Serial substitutions in an antibody Fv modelled against a DUF4219 domain-containing protein from Malvoideae

The target is a DUF4219 domain-containing protein from Malvoideae, and its sequence may be one domain of the full protein.

Target sequence: MASSNAPSTCVPILTGIHYHVWAVKMKVYLRSLGLWKVVETDEEPSALSANPTLVQLKAYDEEMLKKDRALTCIHSGLAYHIFTSIMDLETPKGVWDKLKENMKEVI

Starting Fv, heavy chain (HC) then light chain (LC), each numbered sequentially: VH: QVQLQQPGSELVRPGASVKLSCKASGYLKAVLTMHWVKQRPGQGLEWIGNIYYPYRIANYNEKFKRKATLTVDTSSNTAYMELSSLTSEDSAVYFCTVRPMYYWGQGTSVTVSS VL: DVVMTQTPLSLPVSLGDQASISCRSSQSHLEKNKNSYYHWYLQKPGQSPKLLIYKASNRFSGVPDRFSGSGSGTDFTLKISRVEAEDLGVYFCSQKFKMTFTFGGGTKLEIK

Predicted structure:
Amino acid sequence: MASSNAPSTCVPILTGIHYHVWAVKMKVYLRSLGLWKVVETDEEPSALSANPTLVQLKAYDEEMLKKDRALTCIHSGLAYHIFTSIMDLETPKGVWDKLKENMKEVI
Amino acid sequence: QVQLQQPGSELVRPGASVKLSCKASGYLKAVLTMHWVKQRPGQGLEWIGNIYYPYRIANYNEKFKRKATLTVDTSSNTAYMELSSLTSEDSAVYFCTVRPMYYWGQGTSVTVSS
Amino acid sequence: DVVMTQTPLSLPVSLGDQASISCRSSQSHLEKNKNSYYHWYLQKPGQSPKLLIYKASNRFSGVPDRFSGSGSGTDFTLKISRVEAEDLGVYFCSQKFKMTFTFGGGTKLEIK
């Protein structure tokens, strides 16, 4: 269960308006969780050797898990119709960049 | 270490249904999407579909849309696939796999026999 | 309908040989971004598939450096620089296009 001290309502829901407010708040939230880097760069951990130790396996998997956590955070901040428009993208960077592209203001 | 647990085999009669399970454990408990893959003996791999846990949205290969139903129980970290109206063509090994298809279960061998 | 054409269907080799396996996707207008989802797997008898190469060219954890993947657009290749006995089995390619996943028909790597 998530902590009641930091409820899921800390980030507004993107409905198609006020994108730049949403983006600033979501970026700050992701930074506070140590997750912004995987959204910004989509970096992968280094490949493991042929016979890795359990410690090495755990560290690799925990780093890969950060992408899943970031993706879940971004998804939870989207209205359903926006989520369905990007649900085929599997990386937090891919989603972030697509949202930015889709929500550009001409002005 | 094995993170996706599937039962080894199921023997079922033609026309019946079977519900296959896949339980995620360890650091794979944070699974977002579960995929299911079919392999008939001596044949290749066929993607059946997937289910996205947060919204319980299932996407199906059109070939399996009337055959398979995907569900998930997030409290037990277990995904299910129900196969209906079984025929001999449904005799196969069925795998669950995650991230997407980075980690695979050992598969459940389903045998449909009269 | 996306079709993955994998060649050859059977690849007999001697140990120590180089091996090359090809996959071609029927979809020619893939996205230009780096979200290509082409993967390579090895399946040994009685086992589940195991990931070798993801996103066309990245070796998965624990995969020996004699395996390499390459390609772009619709044409993708897996190479094994020196085949060892543990490399024998059936190789599959896969891709994601939009919301669906497709596997190639498989290539059996076997001893001459």

Every structure and every binding outcome below was computed from predicted models; nothing was measured.

Trial 1 made three substitutions in the starting design: phenylalanine in place of HC Arg99, lysine in place of HC Pro100 (both in CDR-H3) and histidine in place of LC Met99 (CDR-L3). Arg99 had formed a salt bridge with target Asp68 and a side-chain hydrogen bond to the backbone of target Met64. Pro100 had rested against target Glu90, and LC Met99 against target Met87 and Asp88. The combination was predicted to diminish binding greatly, and the starting design remained the parent. No reliable placement was obtained for the variant, so its new contacts are unknown. A bulky, nonpolar phenylalanine may be poorly matched to Asp68, but the three changes cannot be separated.

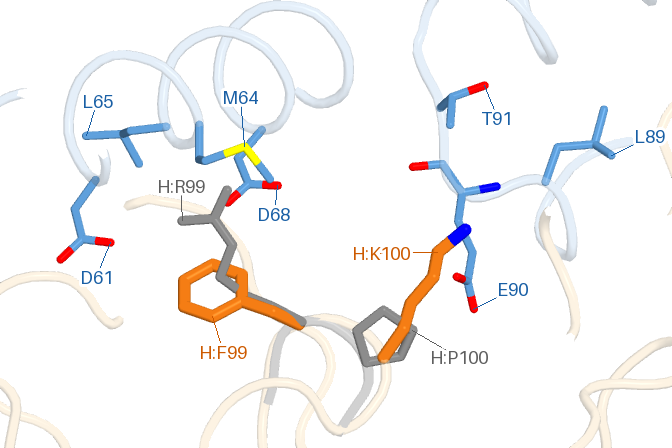
Phenylalanine in place of HC Arg99 and lysine in place of HC Pro100 (new side chains orange, old ones gray), laid onto the earlier design's pose near target Asp61, Met64, Asp68 and Glu90 (blue). Dashes in these pictures mark polar contacts in a single prediction; a bond that most other predictions lack is treated as absent in the text.

Trial 2 placed serine at HC Arg99 and glycine at LC Lys98 in CDR-L3. Arg99 had the contacts described above, while Lys98 only grazed target Asp88. The variant scored level with the parent, which was retained. The model adopted a different pose, in which Ser99 hydrogen-bonded to target Asp61 and the backbone of LC Gly98 hydrogen-bonded to target Glu90. Serine is small and polar, so it can still satisfy an acidic partner; this may have helped to offset the lost salt bridge.

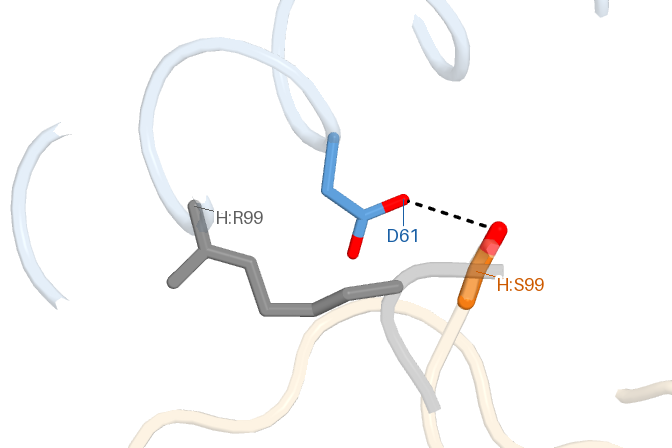
Serine in place of HC Arg99 near target Asp61, with the old binder laid onto the new pose.

Trial 3 combined phenylalanine in place of HC Tyr55 (CDR-H2) with serine in place of HC Arg99. Tyr55 had lain against target Tyr80 and Phe83, and Arg99 had engaged target Met64 and Asp68. The pair scored below the parent, which stayed in place. The variant's pose was not reliable, and the contacts do not explain the drop, particularly as serine at position 99 had scored level in trial 2 alongside a different partner.

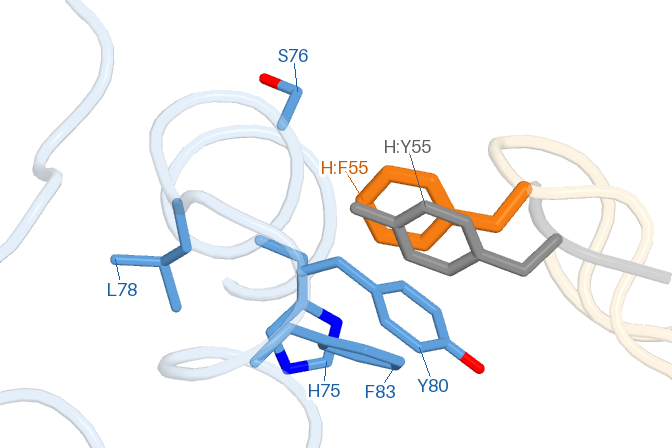
Phenylalanine in place of HC Tyr55 near target His75, Ser76, Leu78, Tyr80 and Phe83.

Trial 4 kept phenylalanine in place of HC Tyr55 but paired it with arginine in place of HC Tyr27 (CDR-H1). Tyr27 had packed against target Asp61 and hydrogen-bonded to it. Predicted binding was essentially unchanged, and the parent was not replaced. Arg27 formed a salt bridge with Asp61, as its positive charge would allow. Phe55 kept its contact with target Phe83 but not Tyr80, and HC Arg99 lost its hydrogen bond to the Met64 backbone. A charge-matched contact at position 27 may have balanced these losses.

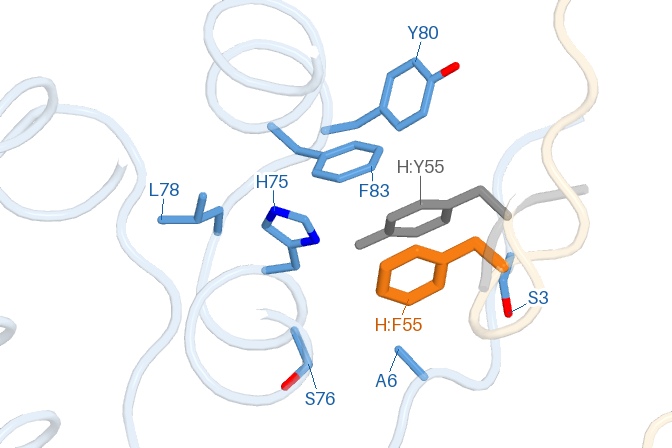
Phenylalanine in place of HC Tyr55 near target His75, Leu78, Tyr80 and Phe83.

Trial 5 was a single substitution, proline in place of HC Leu32 in CDR-H1. Leu32 had made only loose contact with target Asp68, Leu71 and Thr72. The change was predicted to boost binding greatly, and the proline variant became the parent. Pro32 sat firmly against Asp68 and Thr72. Nearby, HC Tyr27 reached target Lys58, HC Ala30 reached Leu65 and HC Tyr52 reached Thr72, while HC Arg99 lost its bond to the Met64 backbone and LC Tyr37 left Glu90. Proline is compact and conformationally restricted, which may favor a loop shape that suits this helical surface.

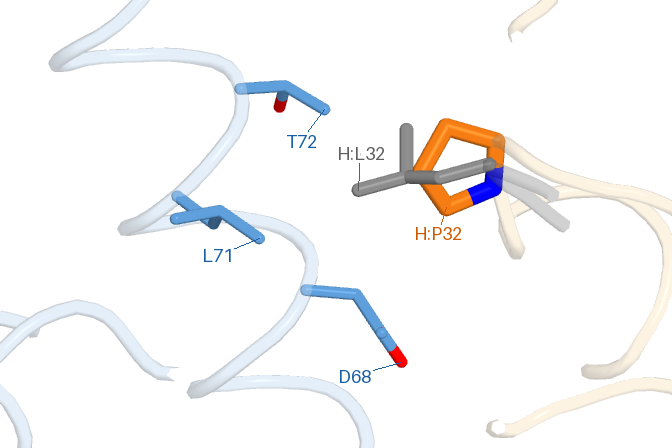
Proline in place of HC Leu32 near target Asp68, Leu71 and Thr72.

Trial 6 introduced valine in place of HC Pro54 (CDR-H2) and arginine in place of HC Pro100. Pro54 had no steady target contact; Pro100 touched target Glu90. The double variant scored above the parent and replaced it. The pose shifted, with Val54 packing on target His75 and Arg100 forming a salt bridge with target Asp68 despite the like charge of nearby Lys67. The backbone of HC Ala30 now hydrogen-bonded to target Thr72, and the side chain of HC Tyr52 to the backbone of Met87. A positive charge among acidic residues is a plausible contributor, although the two substitutions were not tested apart.

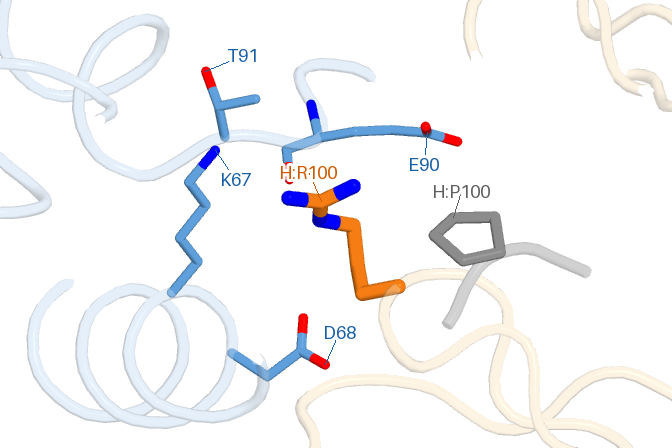
Arginine in place of HC Pro100 near target Lys67, Asp68, Glu90 and Thr91.

Trial 7 put phenylalanine in place of both HC Tyr52 and HC Tyr55. In the parent, Tyr52 packed on target His75, Phe83 and Met87 and hydrogen-bonded to the Met87 backbone. Tyr55 packed on Ala79, Tyr80 and Phe83 and hydrogen-bonded to the backbones of Leu78 and Tyr80. The outcome was level, and the parent stood. Both phenylalanines preserved the packing but lost the hydrogen bonds, suggesting that the aromatic rings matter more here than the hydroxyl groups.

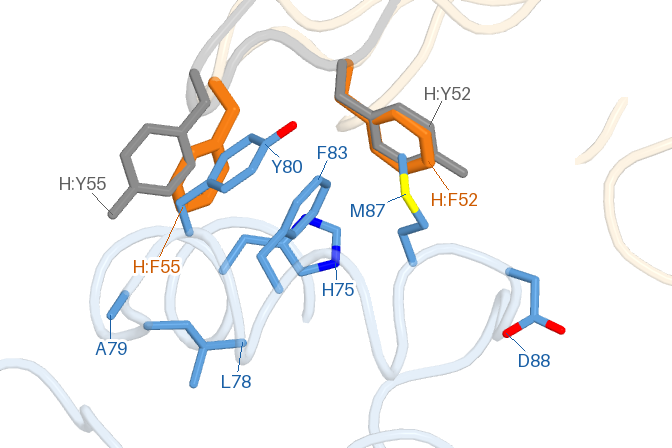
Phenylalanine in place of HC Tyr52 and HC Tyr55 near target His75, Leu78, Ala79, Tyr80, Phe83 and Met87.

Trial 8 comprised serine in place of HC Arg99, phenylalanine in place of HC Tyr102 (CDR-H3) and isoleucine in place of LC His29 (CDR-L1). By this stage Arg99 merely brushed target Glu90, and neither Tyr102 nor His29 had a steady target contact. The triple variant was predicted to boost binding and became the parent. Ser99 hydrogen-bonded to target Asp68 and Phe102 packed on target Met64, whereas Ile29 still touched nothing on the target. HC Val2 also gained Asp61, HC Val54 gained Phe83 and LC Tyr54 gained Met64. Nonpolar Phe102 suits Met64, but its share of the gain cannot be isolated.

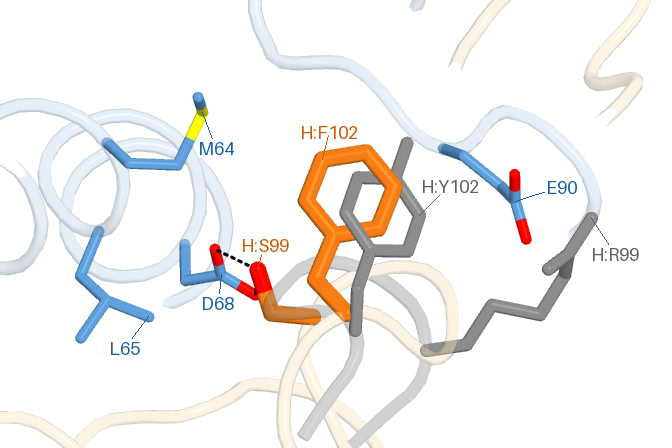
Serine in place of HC Arg99 and phenylalanine in place of HC Tyr102 near target Met64, Leu65, Asp68 and Glu90.

Trial 9 tested arginine in place of LC Lys96 in CDR-L3. Lys96 hydrogen-bonded to the backbone of target Asp88 and both packed on and formed a salt bridge with target Glu90. No meaningful change was predicted, and the parent was kept. Arg96 reproduced all of these contacts, consistent with a site that needs a long, positively charged side chain.

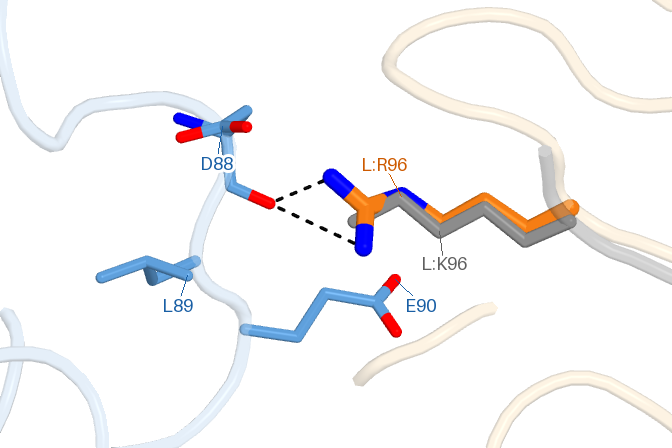
Arginine in place of LC Lys96 near target Asp88, Leu89 and Glu90.

Trial 10 paired tryptophan in place of HC Tyr55 with asparagine in place of LC Ser61 (CDR-L2). Tyr55 retained the contacts given in trial 7, and Ser61 packed on target Tyr60 while its backbone hydrogen-bonded to the same residue. The variant scored about even with the parent, which was carried on. Trp55 preserved the packing and the bond to the Leu78 backbone, but not that to Tyr80. Asn61 hydrogen-bonded to target Asp61 and the Leu57 backbone. Elsewhere, HC Val2 left Asp61 and HC Val54 exchanged Phe83 for Ser76. The new polar contacts may have offset these losses.

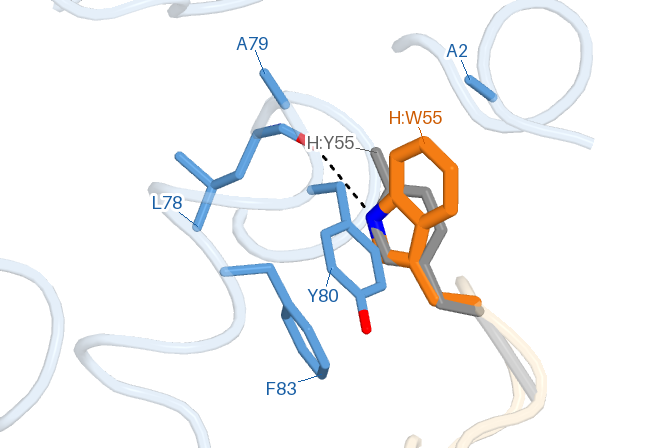
Tryptophan in place of HC Tyr55 near target Ala2, Leu78, Ala79, Tyr80 and Phe83.

Trial 11 brought in serine for HC Pro32, histidine for HC Arg100 and histidine for LC Lys96. Pro32 packed on target Asp68 and Leu71. Arg100 now paired with target Glu44 and packed on Glu90, and Lys96 was bound to Asp88 and Glu90 as before. The triple variant was predicted to diminish binding greatly, leaving the parent unchanged. Ser32 only skimmed the target. His100 hydrogen-bonded to the Glu90 backbone and His96 to Glu90, but both salt bridges were gone. Histidine is largely uncharged near neutral pH, a likely disadvantage beside these acids, although Pro32 was altered as well.

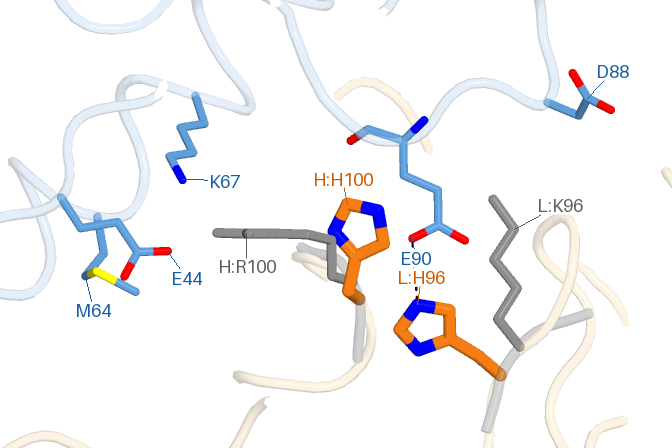
Histidine in place of HC Arg100 and LC Lys96 near target Glu44, Met64, Lys67, Asp88 and Glu90.

Trial 12 substituted lysine for HC Tyr27, proline for HC Arg100 and isoleucine for LC Arg59 (CDR-L2). Tyr27 packed on target Glu62, Arg100 bridged to Glu44, and Arg59 lay only loosely near Ala47 and Tyr60. The variant scored far below the parent, which was retained. No dependable pose emerged. Proline at position 100 cannot supply the charge that met Glu44, which may have contributed, but the individual effects are unresolved.

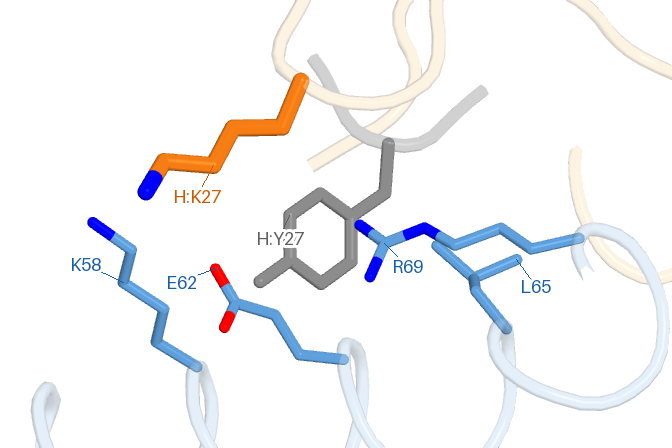
Lysine in place of HC Tyr27 near target Lys58, Glu62, Leu65 and Arg69.

Trial 13 joined glycine in place of HC Pro32, aspartate in place of HC Asn59 (CDR-H2) and leucine in place of LC Tyr54, a framework residue. Pro32 packed on target Asp68 and Leu71, and Asn59 barely reached Met87. Tyr54 hydrogen-bonded to target Glu44 and packed on Glu44 and Met64. A large loss of binding was predicted, and the parent was kept. The variant could not be placed reliably. Leucine cannot replace the tyrosine's hydrogen bond to Glu44, one possible factor among three.

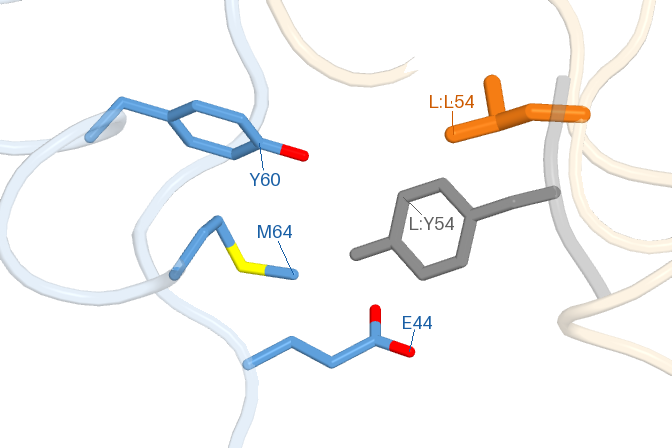
Leucine in place of LC Tyr54 near target Glu44, Tyr60 and Met64.

Trial 14 used arginine in place of HC Tyr52, arginine in place of LC Tyr54 and aspartate in place of LC Ser61. Tyr52 packed on target Phe83 and Met87 and hydrogen-bonded to the Met87 backbone; Tyr54 and Ser61 held the contacts already described. The outcome was again far below the parent, which remained. With no reliable pose, the new contacts are unknown. Replacing aromatic Tyr52 with a charged side chain beside Phe83 and Met87 may have been unfavorable, but the three changes are inseparable.

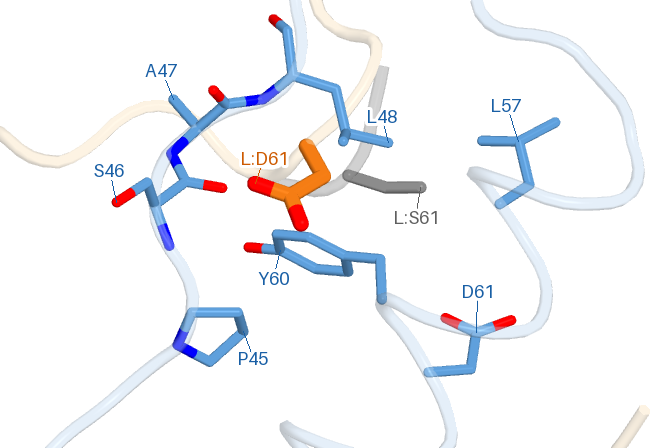
Aspartate in place of LC Ser61, laid onto the earlier design's pose near target Leu48, Leu57, Tyr60 and Asp61.

Trial 15 set asparagine at HC Tyr55, valine at HC Ile57 (CDR-H2) and leucine at LC Met99. Tyr55 had its earlier packing and backbone hydrogen bonds, Ile57 packed on target Tyr80, Phe83 and Met87, and Met99 on Met87 and Asp88. Predicted binding was about the same, and the parent was not replaced. Asn55 kept only Phe83, Val57 lost Met87, and Leu99 matched Met99. HC Val54 left Phe83, but HC Arg100 gained a salt bridge with Asp68 and a hydrogen bond to the Met64 backbone, which may have compensated.

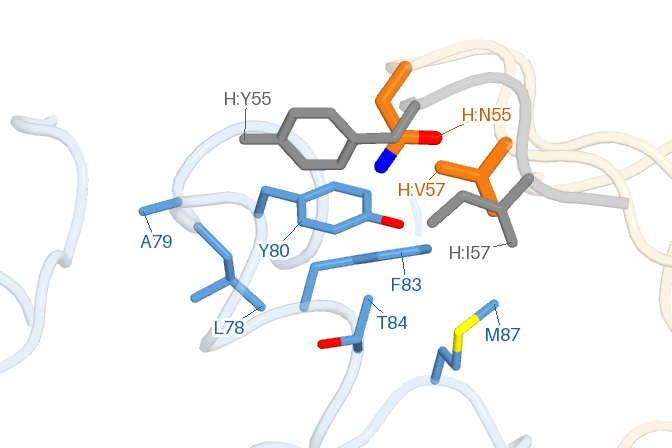
Asparagine in place of HC Tyr55 and valine in place of HC Ile57 near target Leu78, Ala79, Tyr80, Phe83 and Met87.

The best design overall was the parent established in trial 8, predicted to bind far better than the starting Fv. It carries HC Pro32, Val54, Ser99, Arg100 and Phe102, together with LC Ile29.

Final Fv, HC then LC: VH: QVQLQQPGSELVRPGASVKLSCKASGYLKAVPTMHWVKQRPGQGLEWIGNIYYVYRIANYNEKFKRKATLTVDTSSNTAYMELSSLTSEDSAVYFCTVSRMFYWGQGTSVTVSS VL: DVVMTQTPLSLPVSLGDQASISCRSSQSILEKNKNSYYHWYLQKPGQSPKLLIYKASNRFSGVPDRFSGSGSGTDFTLKISRVEAEDLGVYFCSQKFKMTFTFGGGTKLEIK

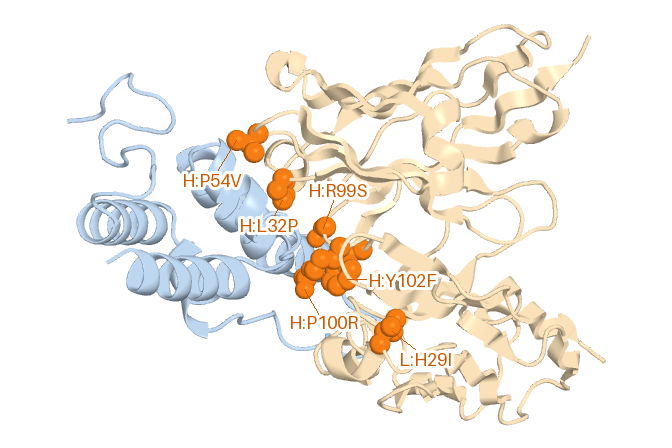
The whole final complex, with the target pale blue, the binder pale orange and the side chains that differ from the start shown as orange spheres.

Taken together, the predictions favor a binder that meets this target's acidic residues with positive charge and its nonpolar patches with aromatic or aliphatic side chains. At HC 100, arginine is favored for reaching Glu44 or Asp68; proline and histidine there appeared in combinations that scored far lower. At LC 96, lysine and arginine are interchangeable, while histidine occurred only in a poor combination. LC Tyr54 is best kept, since both leucine and arginine accompanied large predicted losses, though never alone.

Proline at HC 32 has the clearest support, having been tested by itself against leucine; serine and glycine there featured only in poor combinations. HC 52 favors an aromatic ring, with phenylalanine matching tyrosine and arginine best avoided. HC 55 is more tolerant: phenylalanine, tryptophan and asparagine each scored level in at least one combination. Valine at HC 54 and phenylalanine at HC 102 add nonpolar contacts with His75, Phe83 and Met64, but neither was tested alone. Small, polar serine suits HC 99 in the final pose, whereas phenylalanine there came with a large predicted loss. At LC 61, serine or asparagine is preferable to aspartate, which was seen only in a poor combination. Above all, the predictions advise against giving up several of these anchoring contacts at once.